Mutations in a minibinder against bacterial mannose-6-phosphate isomerase

Target, mannose-6-phosphate isomerase: MPEVKRQGQTSHTNKPWGGFSQFTLNEPTTVKILEVAKGKRFSLQTHKNRSELWVPLNDGGVATVGEEDFEARAGEEIFIPAGAKHRFFGKDADVKILEIAFGQFDEADIERLEDDFGRVN

Starting binder, 71 residues: MEPRRVKVYFAELDGKEYIIVLIRQPDRNRAKVIIIQLDAPIPDAPLELDTDRELTMEELREILERFREED

The site combines a largely hydrophobic sheet face, including target Phe23, Val31, Ile33, Leu98, Ile100 and Phe102, with the target's N-terminal segment. The starting binder lays its first three strands on that face and pairs its fourth with the segment through backbone hydrogen bonds, with a helix alongside. All structures and binding outcomes here are computed, not measured. Each trial mutates the parent, meaning the best binder so far, and residues belong to the binder unless marked as the target's.

Trial 1 puts glutamine in place of Glu2, alanine in place of Ile34, and lysine in place of both Arg66 and Glu70, which decreases predicted affinity. The variant cannot be placed reliably. In the parent, Glu2 rests on target Phe102 and Ile34 on target Val31. Alanine may leave a hydrophobic gap, though its effect is not isolated.

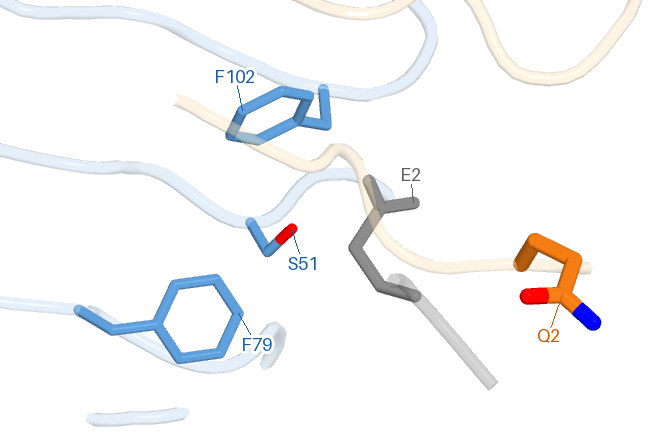
Glutamine in place of Glu2, overlaid on the parent's pose near target Phe79 and Phe102, with the old side chain gray, the new one orange and target residues blue. Here and below, any dashes link polar atoms that lie close in one sampled model; the text counts only contacts that most of the models share.

In trial 2, with leucine in place of Ile19 and glutamate in place of Ile63, the modelled interaction loses strength against the parent. Ile19 meets target Leu57, and Ile63 meets target Met1 and Val4. Either contact could be disturbed, but the new pose is too uncertain to tell.

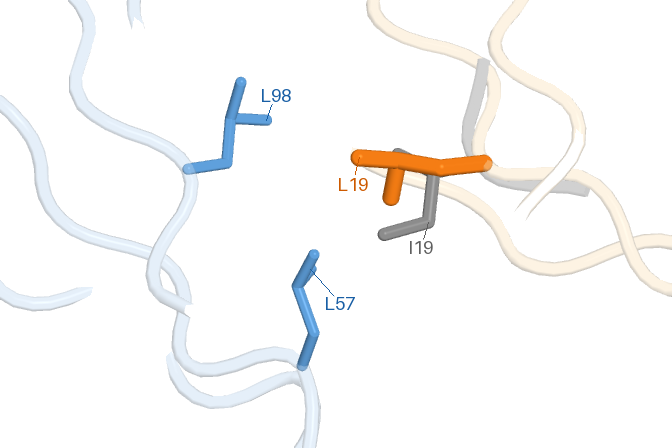
Leucine in place of Ile19, overlaid on the parent's pose beside target Leu57 and Leu98.

Trial 3 pairs glutamine in place of Lys32 with glutamate in place of Ile63. The prediction is improved binding, and both are carried forward. Position 32 trades a salt bridge with target Glu27 for a hydrogen bond to its backbone, while Glu63 only grazes target Pro2. The binder shifts, bringing Val8 onto target Leu98 and Phe10 onto target Leu57. Since Glu63 also appears in trial 2, the accompanying mutation seems to decide the result.

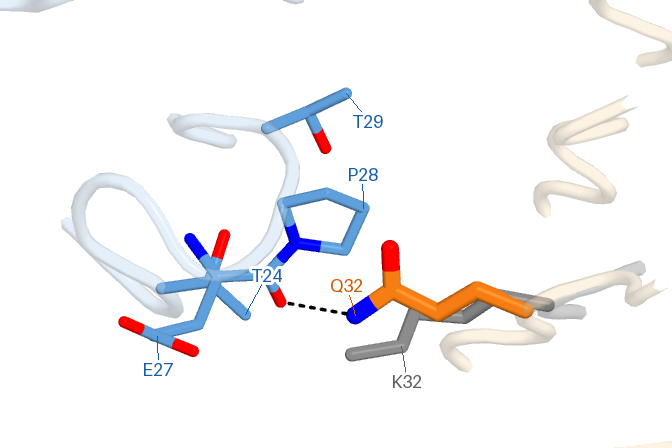
Glutamine in place of Lys32, with target Glu27, Pro28 and Thr29.

With isoleucine in place of Val6 and glutamine in place of Glu48, the trial 4 binder is expected to bind about the same, so the parent stays. Position 6 still touches target Leu53, Ile100 and Phe102. Position 48 still pairs with target Lys5 through the backbone, a bond that needs no side-chain charge.

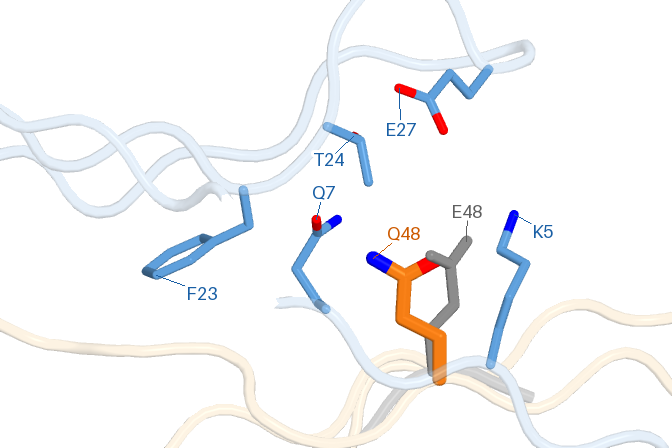
Glutamine in place of Glu48, with target Lys5 and Gln7.

The trial 5 binder, bearing phenylalanine in place of Ile36 and glutamate in place of Asp52, is predicted to stick worse than the parent. No dependable pose emerges. Ile36 sits against target Phe23 and Ile33, where a ring may be too bulky, but the hydrogen bond from Asp52 to the backbone of target Met1 is also at stake.

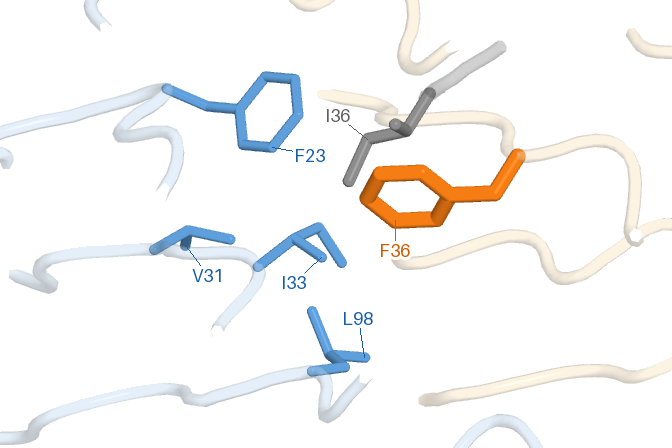
Phenylalanine in place of Ile36, with target Phe23 and Ile33.

For trial 6, with methionine in place of both Val8 and Phe10, computed binding is lower. Met8 keeps target Leu98 and adds target Val55, but Met10 loses hold of target Leu57, as does Leu38. Uncovering that leucine may cost more than the longer side chain at position 8 gains.

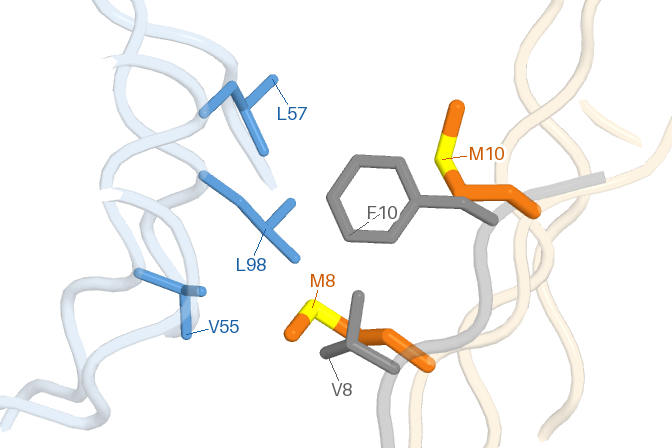
Methionines in place of Val8 and Phe10, with target Val55, Leu57 and Leu98.

Trial 7 brings methionine in place of Pro3, leucine in place of Phe10, phenylalanine in place of Ile19 and serine in place of Asp50. Predicted affinity decreases sharply. In the parent, Pro3 touches target Leu53, Phe10 and Ile19 cover target Leu57, and Asp50 forms a salt bridge with target Lys5. Several supports change together, and without a trustworthy pose none can be singled out.

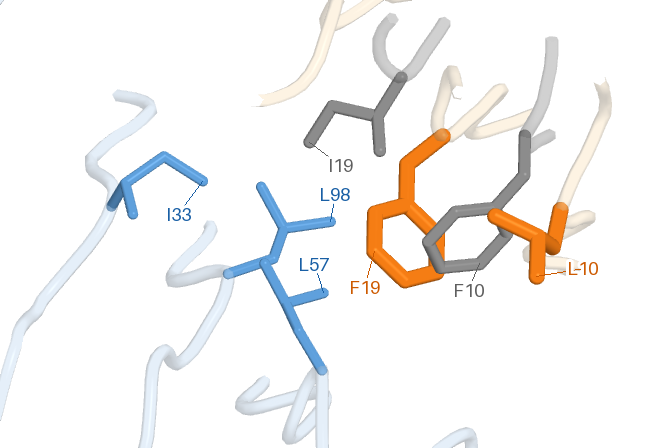
Phenylalanine in place of Ile19 and leucine in place of Phe10, with target Leu57 and Leu98.

In trial 8, with leucine in place of Ile23 and isoleucine in place of Thr51, the predicted interaction loses strength. The original residues contact target Thr29 and Pro2, respectively. Both replacements are hydrophobic, so shape or the lost hydroxyl may matter, but the variant's placement is unresolved.

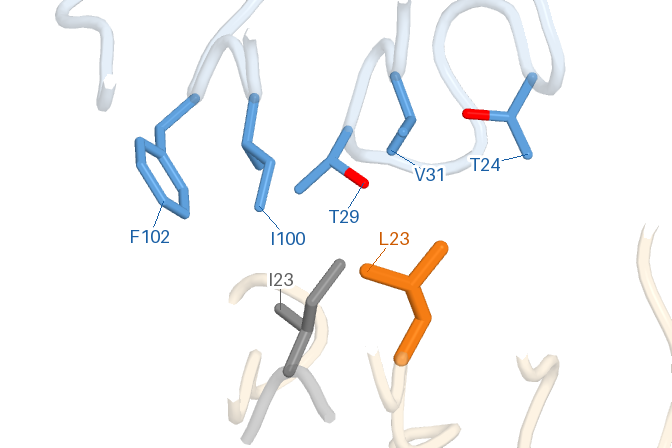
Leucine in place of Ile23, with target Thr29, Val31 and Ile100.

Trial 9 combines valine in place of Ile36 with phenylalanine in place of Leu55. The computed result is poorer binding, with no settled pose. Leu55 only brushes target Pro2, whereas Ile36 lies on target Phe23 and Ile33. Together with trial 5, this suggests a space sized for isoleucine, although each trial carries a second mutation.

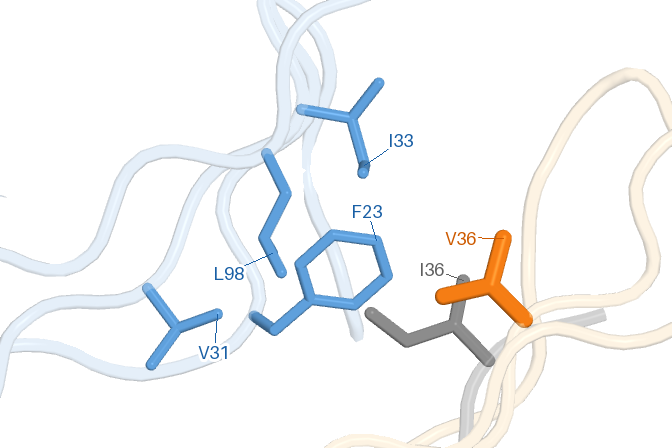
Valine in place of Ile36, with target Phe23 and Ile33.

With histidine in place of Met1 and valine in place of Gln25, the trial 10 binder is expected to bind far worse. Met1 lies against target Phe102 and Gln25 against target Pro28. The variant has no reliable pose, and these contacts alone do not explain so large a drop.

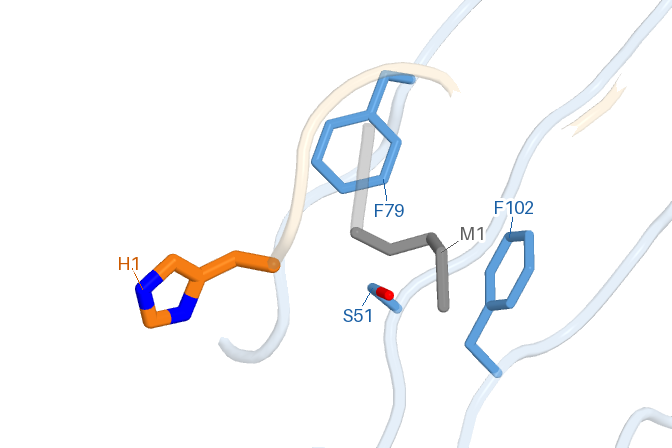
Histidine in place of Met1, with target Phe79 and Phe102.

The trial 11 binder, bearing isoleucine in place of both Glu48 and Leu49, is predicted to stick better and becomes the parent. The strand pairing slides by one residue: position 48 moves from target Lys5 to target Arg6, and Asp50 from target Glu3 to target Val4. Asp50 also forms a salt bridge with target Arg6, while position 49 leaves target Val4 for target Glu3 and Lys5. Beta-branched residues favor strands, which may stabilize this register.

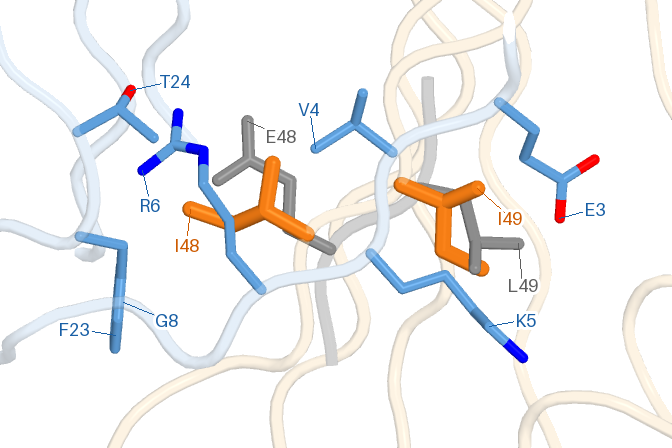
Isoleucines in place of Glu48 and Leu49, with target Glu3 through Arg6.

For trial 12, with leucine in place of Ile19 and glutamate in place of Asp44, modelled binding is steady and the parent stays. Leu19 sits more firmly on target Leu57 and Leu98, while position 44 loses its backbone hydrogen bond to target Thr10. The two effects may cancel.

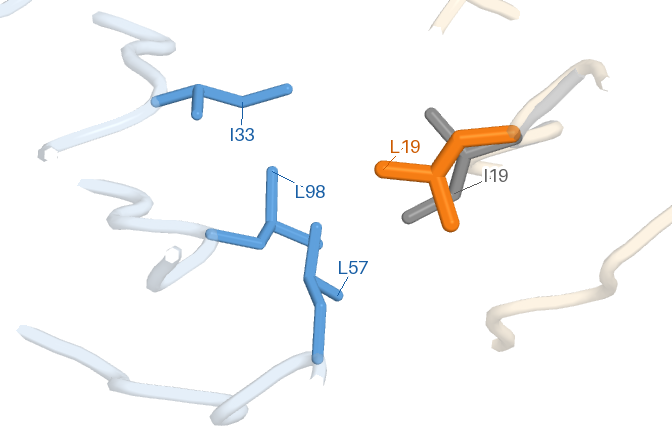
Leucine in place of Ile19, with target Ile33, Leu57 and Leu98.

Trial 13 puts threonine in place of Val6, glutamate in place of Gln25, glutamine in place of Ala45 and glycine in place of Asp50, which decreases predicted affinity. Thr6 hydrogen-bonds to target Glu77 but leaves target Ile100 and Phe102, and Gly50 cannot keep the salt bridge to target Arg6. Glu25 and Gln45 make only glancing contacts. The binder shifts, taking Val8 and Val21 off target Leu98, and the new polar bond seems a poor exchange.

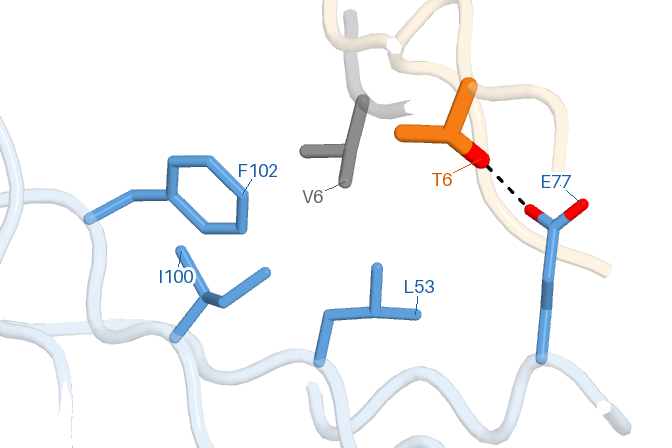
Threonine in place of Val6, with target Leu53, Glu77, Ile100 and Phe102.

Trial 14 has alanine in place of Val8, serine in place of Ala45, and leucine in place of both Pro46 and Ile48. The modelled interaction loses strength. In a shifted pose, position 8 leaves target Leu98 for target Glu77, and Ser45 has no lasting contact. Positions 46 and 48 lose their backbone bonds to target Gly8 and Arg6, so frayed strand pairing is a likely contributor.

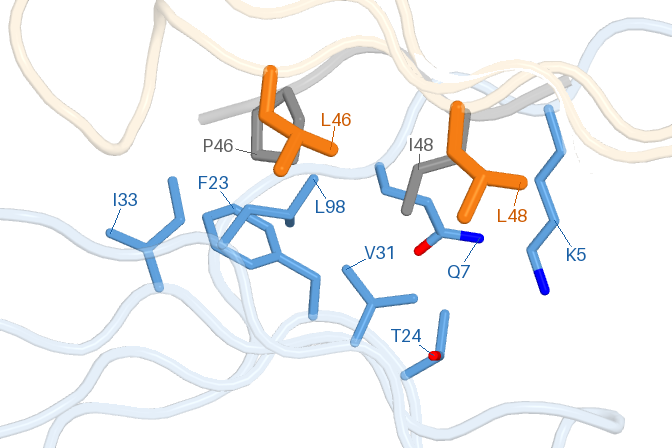
Leucines in place of Pro46 and Ile48 near target Gln7 and Phe23, with the parent overlaid on the new pose.

Trial 15 pairs tyrosine in place of Arg4 with glutamine in place of Asp71. The prediction is improved binding, and both are kept. Arg4 has no stable partner, whereas Tyr4 lies on target Thr29 and Phe102, and Leu38 regains target Leu57. Position 71 stays out of contact, so the added aromatic packing is the likelier cause.

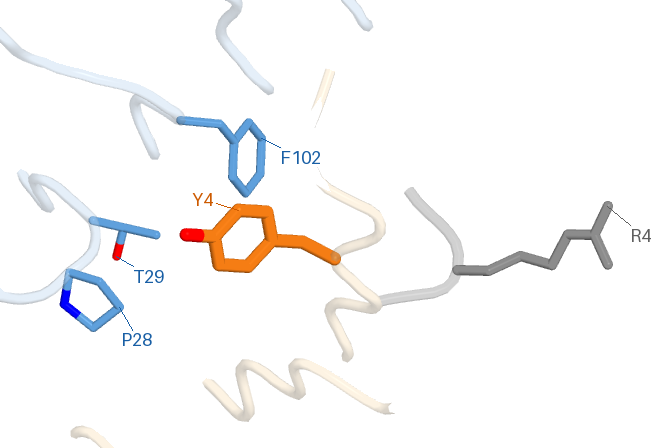
Tyrosine in place of Arg4 near target Thr29 and Phe102, with the parent overlaid on the new pose.

With leucine in place of Tyr4 and tyrosine in place of Phe10, the trial 16 binder is expected to bind worse. Leu4 keeps target Phe102 but no longer reaches target Thr29, and Tyr10 loses target Leu57. Position 4 may need the broader ring, while a hydroxyl may suit the nonpolar contact at position 10 poorly.

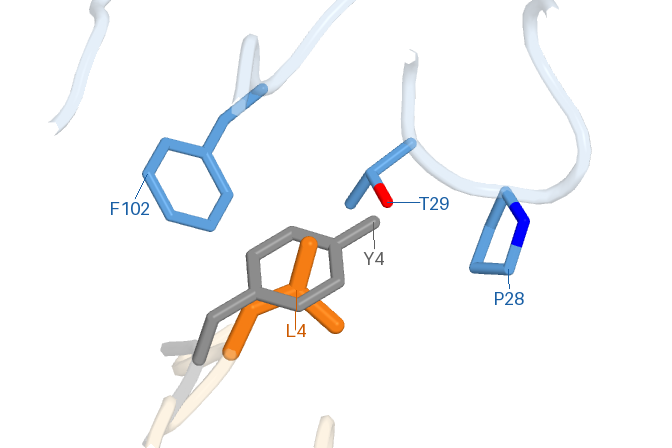
Leucine in place of Tyr4, with target Pro28, Thr29 and Phe102.

The trial 17 binder, bearing alanine in place of Leu47 and tryptophan in place of Glu63, is predicted to stick worse than the parent. Position 47 hardly meets the target either way. Trp63 lies against target Glu3 and Lys5 but gives up the salt bridge to that lysine, which its bulk apparently does not repay.

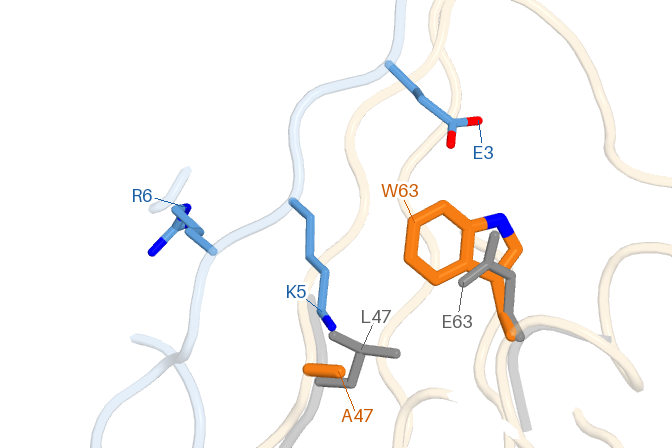
Tryptophan in place of Glu63 and alanine in place of Leu47, with target Glu3, Lys5 and Arg6.

For trial 18, with tyrosine in place of Leu55 and valine in place of Arg68, computed binding is higher, and the variant becomes the parent. Leu55 has no consistent contact, but Tyr55 both rests on and hydrogen-bonds to target Glu3, as Thr51 now does. Glu63 also no longer crowds that like charge. Position 68 remains out of contact, so hydroxyl donors meeting the target glutamate probably explain the gain.

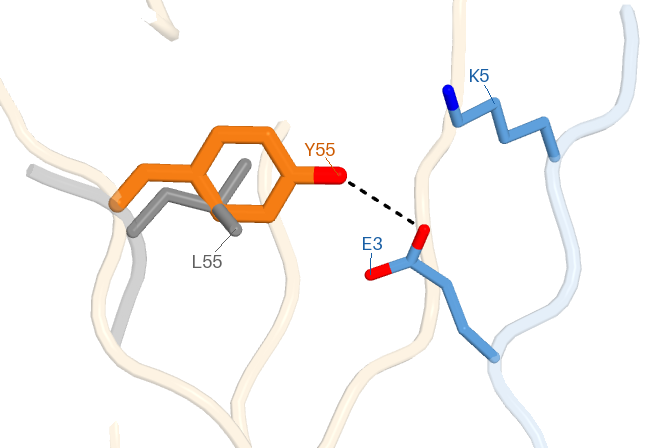
Tyrosine in place of Leu55, with target Glu3 and Lys5.

Trial 19 puts leucine in place of Ile35, histidine in place of Ile42, glutamate in place of Asp44 and valine in place of Pro46. Predicted affinity increases, and all are kept. Unlike the disengaged Ile42, His42 hydrogen-bonds to target His12 and Glu35, and Pro43 gains a backbone hydrogen bond to target Ser21. Positions 44 and 46 lose their bonds to target Thr10 and Gly8, and position 35 stays off the interface. Histidine looks the best explanation, though no variant isolates it.

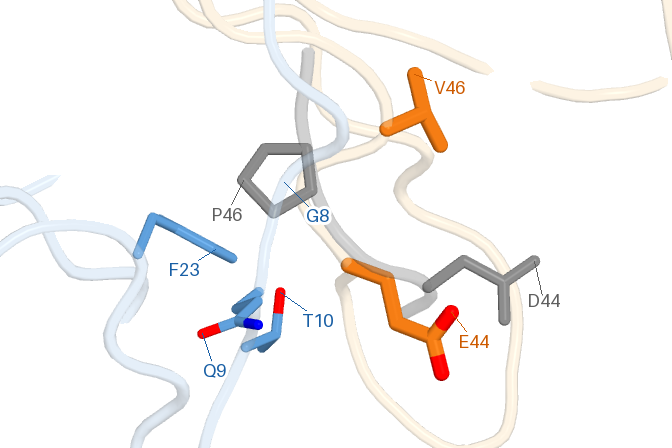
Valine in place of Pro46 and glutamate in place of Asp44, with target Gly8, Thr10 and Phe23.

The best design combines the mutations of trials 3, 11, 15, 18 and 19. It has a confidently modelled interface and is predicted to bind far better than the starting binder.

Its sequence: MEPYRVKVYFAELDGKEYIIVLIRQPDRNRAQVILIQLDAPHPEAVLIIDTDREYTMEELREELERFVEEQ

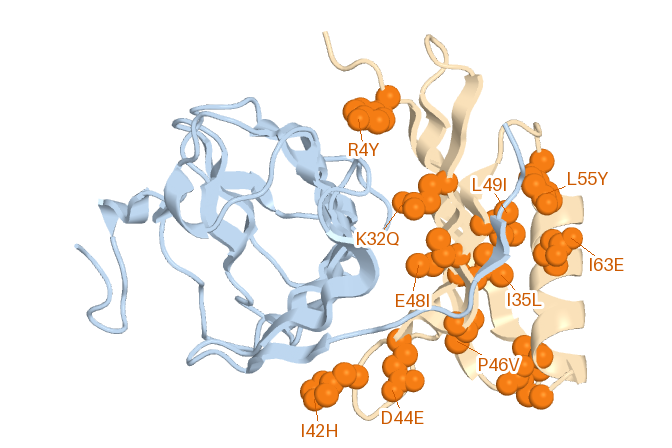
The final complex, with the target pale blue, the binder pale orange and side chains that differ from the start as orange spheres.

The predictions favor a hydrophobic center of well-fitted side chains: Val6 on target Leu53, Ile100 and Phe102; Val8 and Val21 on target Leu98; Phe10, Ile19 and Leu38 around target Leu57; and Ile34 and Ile36 over target Phe23, Val31 and Ile33. Isoleucine at 6 and leucine at 19 appear tolerable, and an aromatic residue at 4 extends the patch.

Along the target's N-terminal segment, they favor intact strand pairing, with beta-branched residues at 48 and 49 and acids at 50 and 63 facing target Arg6 and Lys5. At the edges they favor rings that both pack and hydrogen-bond, namely Tyr55 at target Glu3 and His42 at target His12 and Glu35.

Because the mutations come in groups, preferences at single positions remain inferences. Within that limit, the predictions argue against replacing Phe10, resizing Ile36, putting small or polar residues in the hydrophobic center, and removing the acids that meet the target's basic side chains.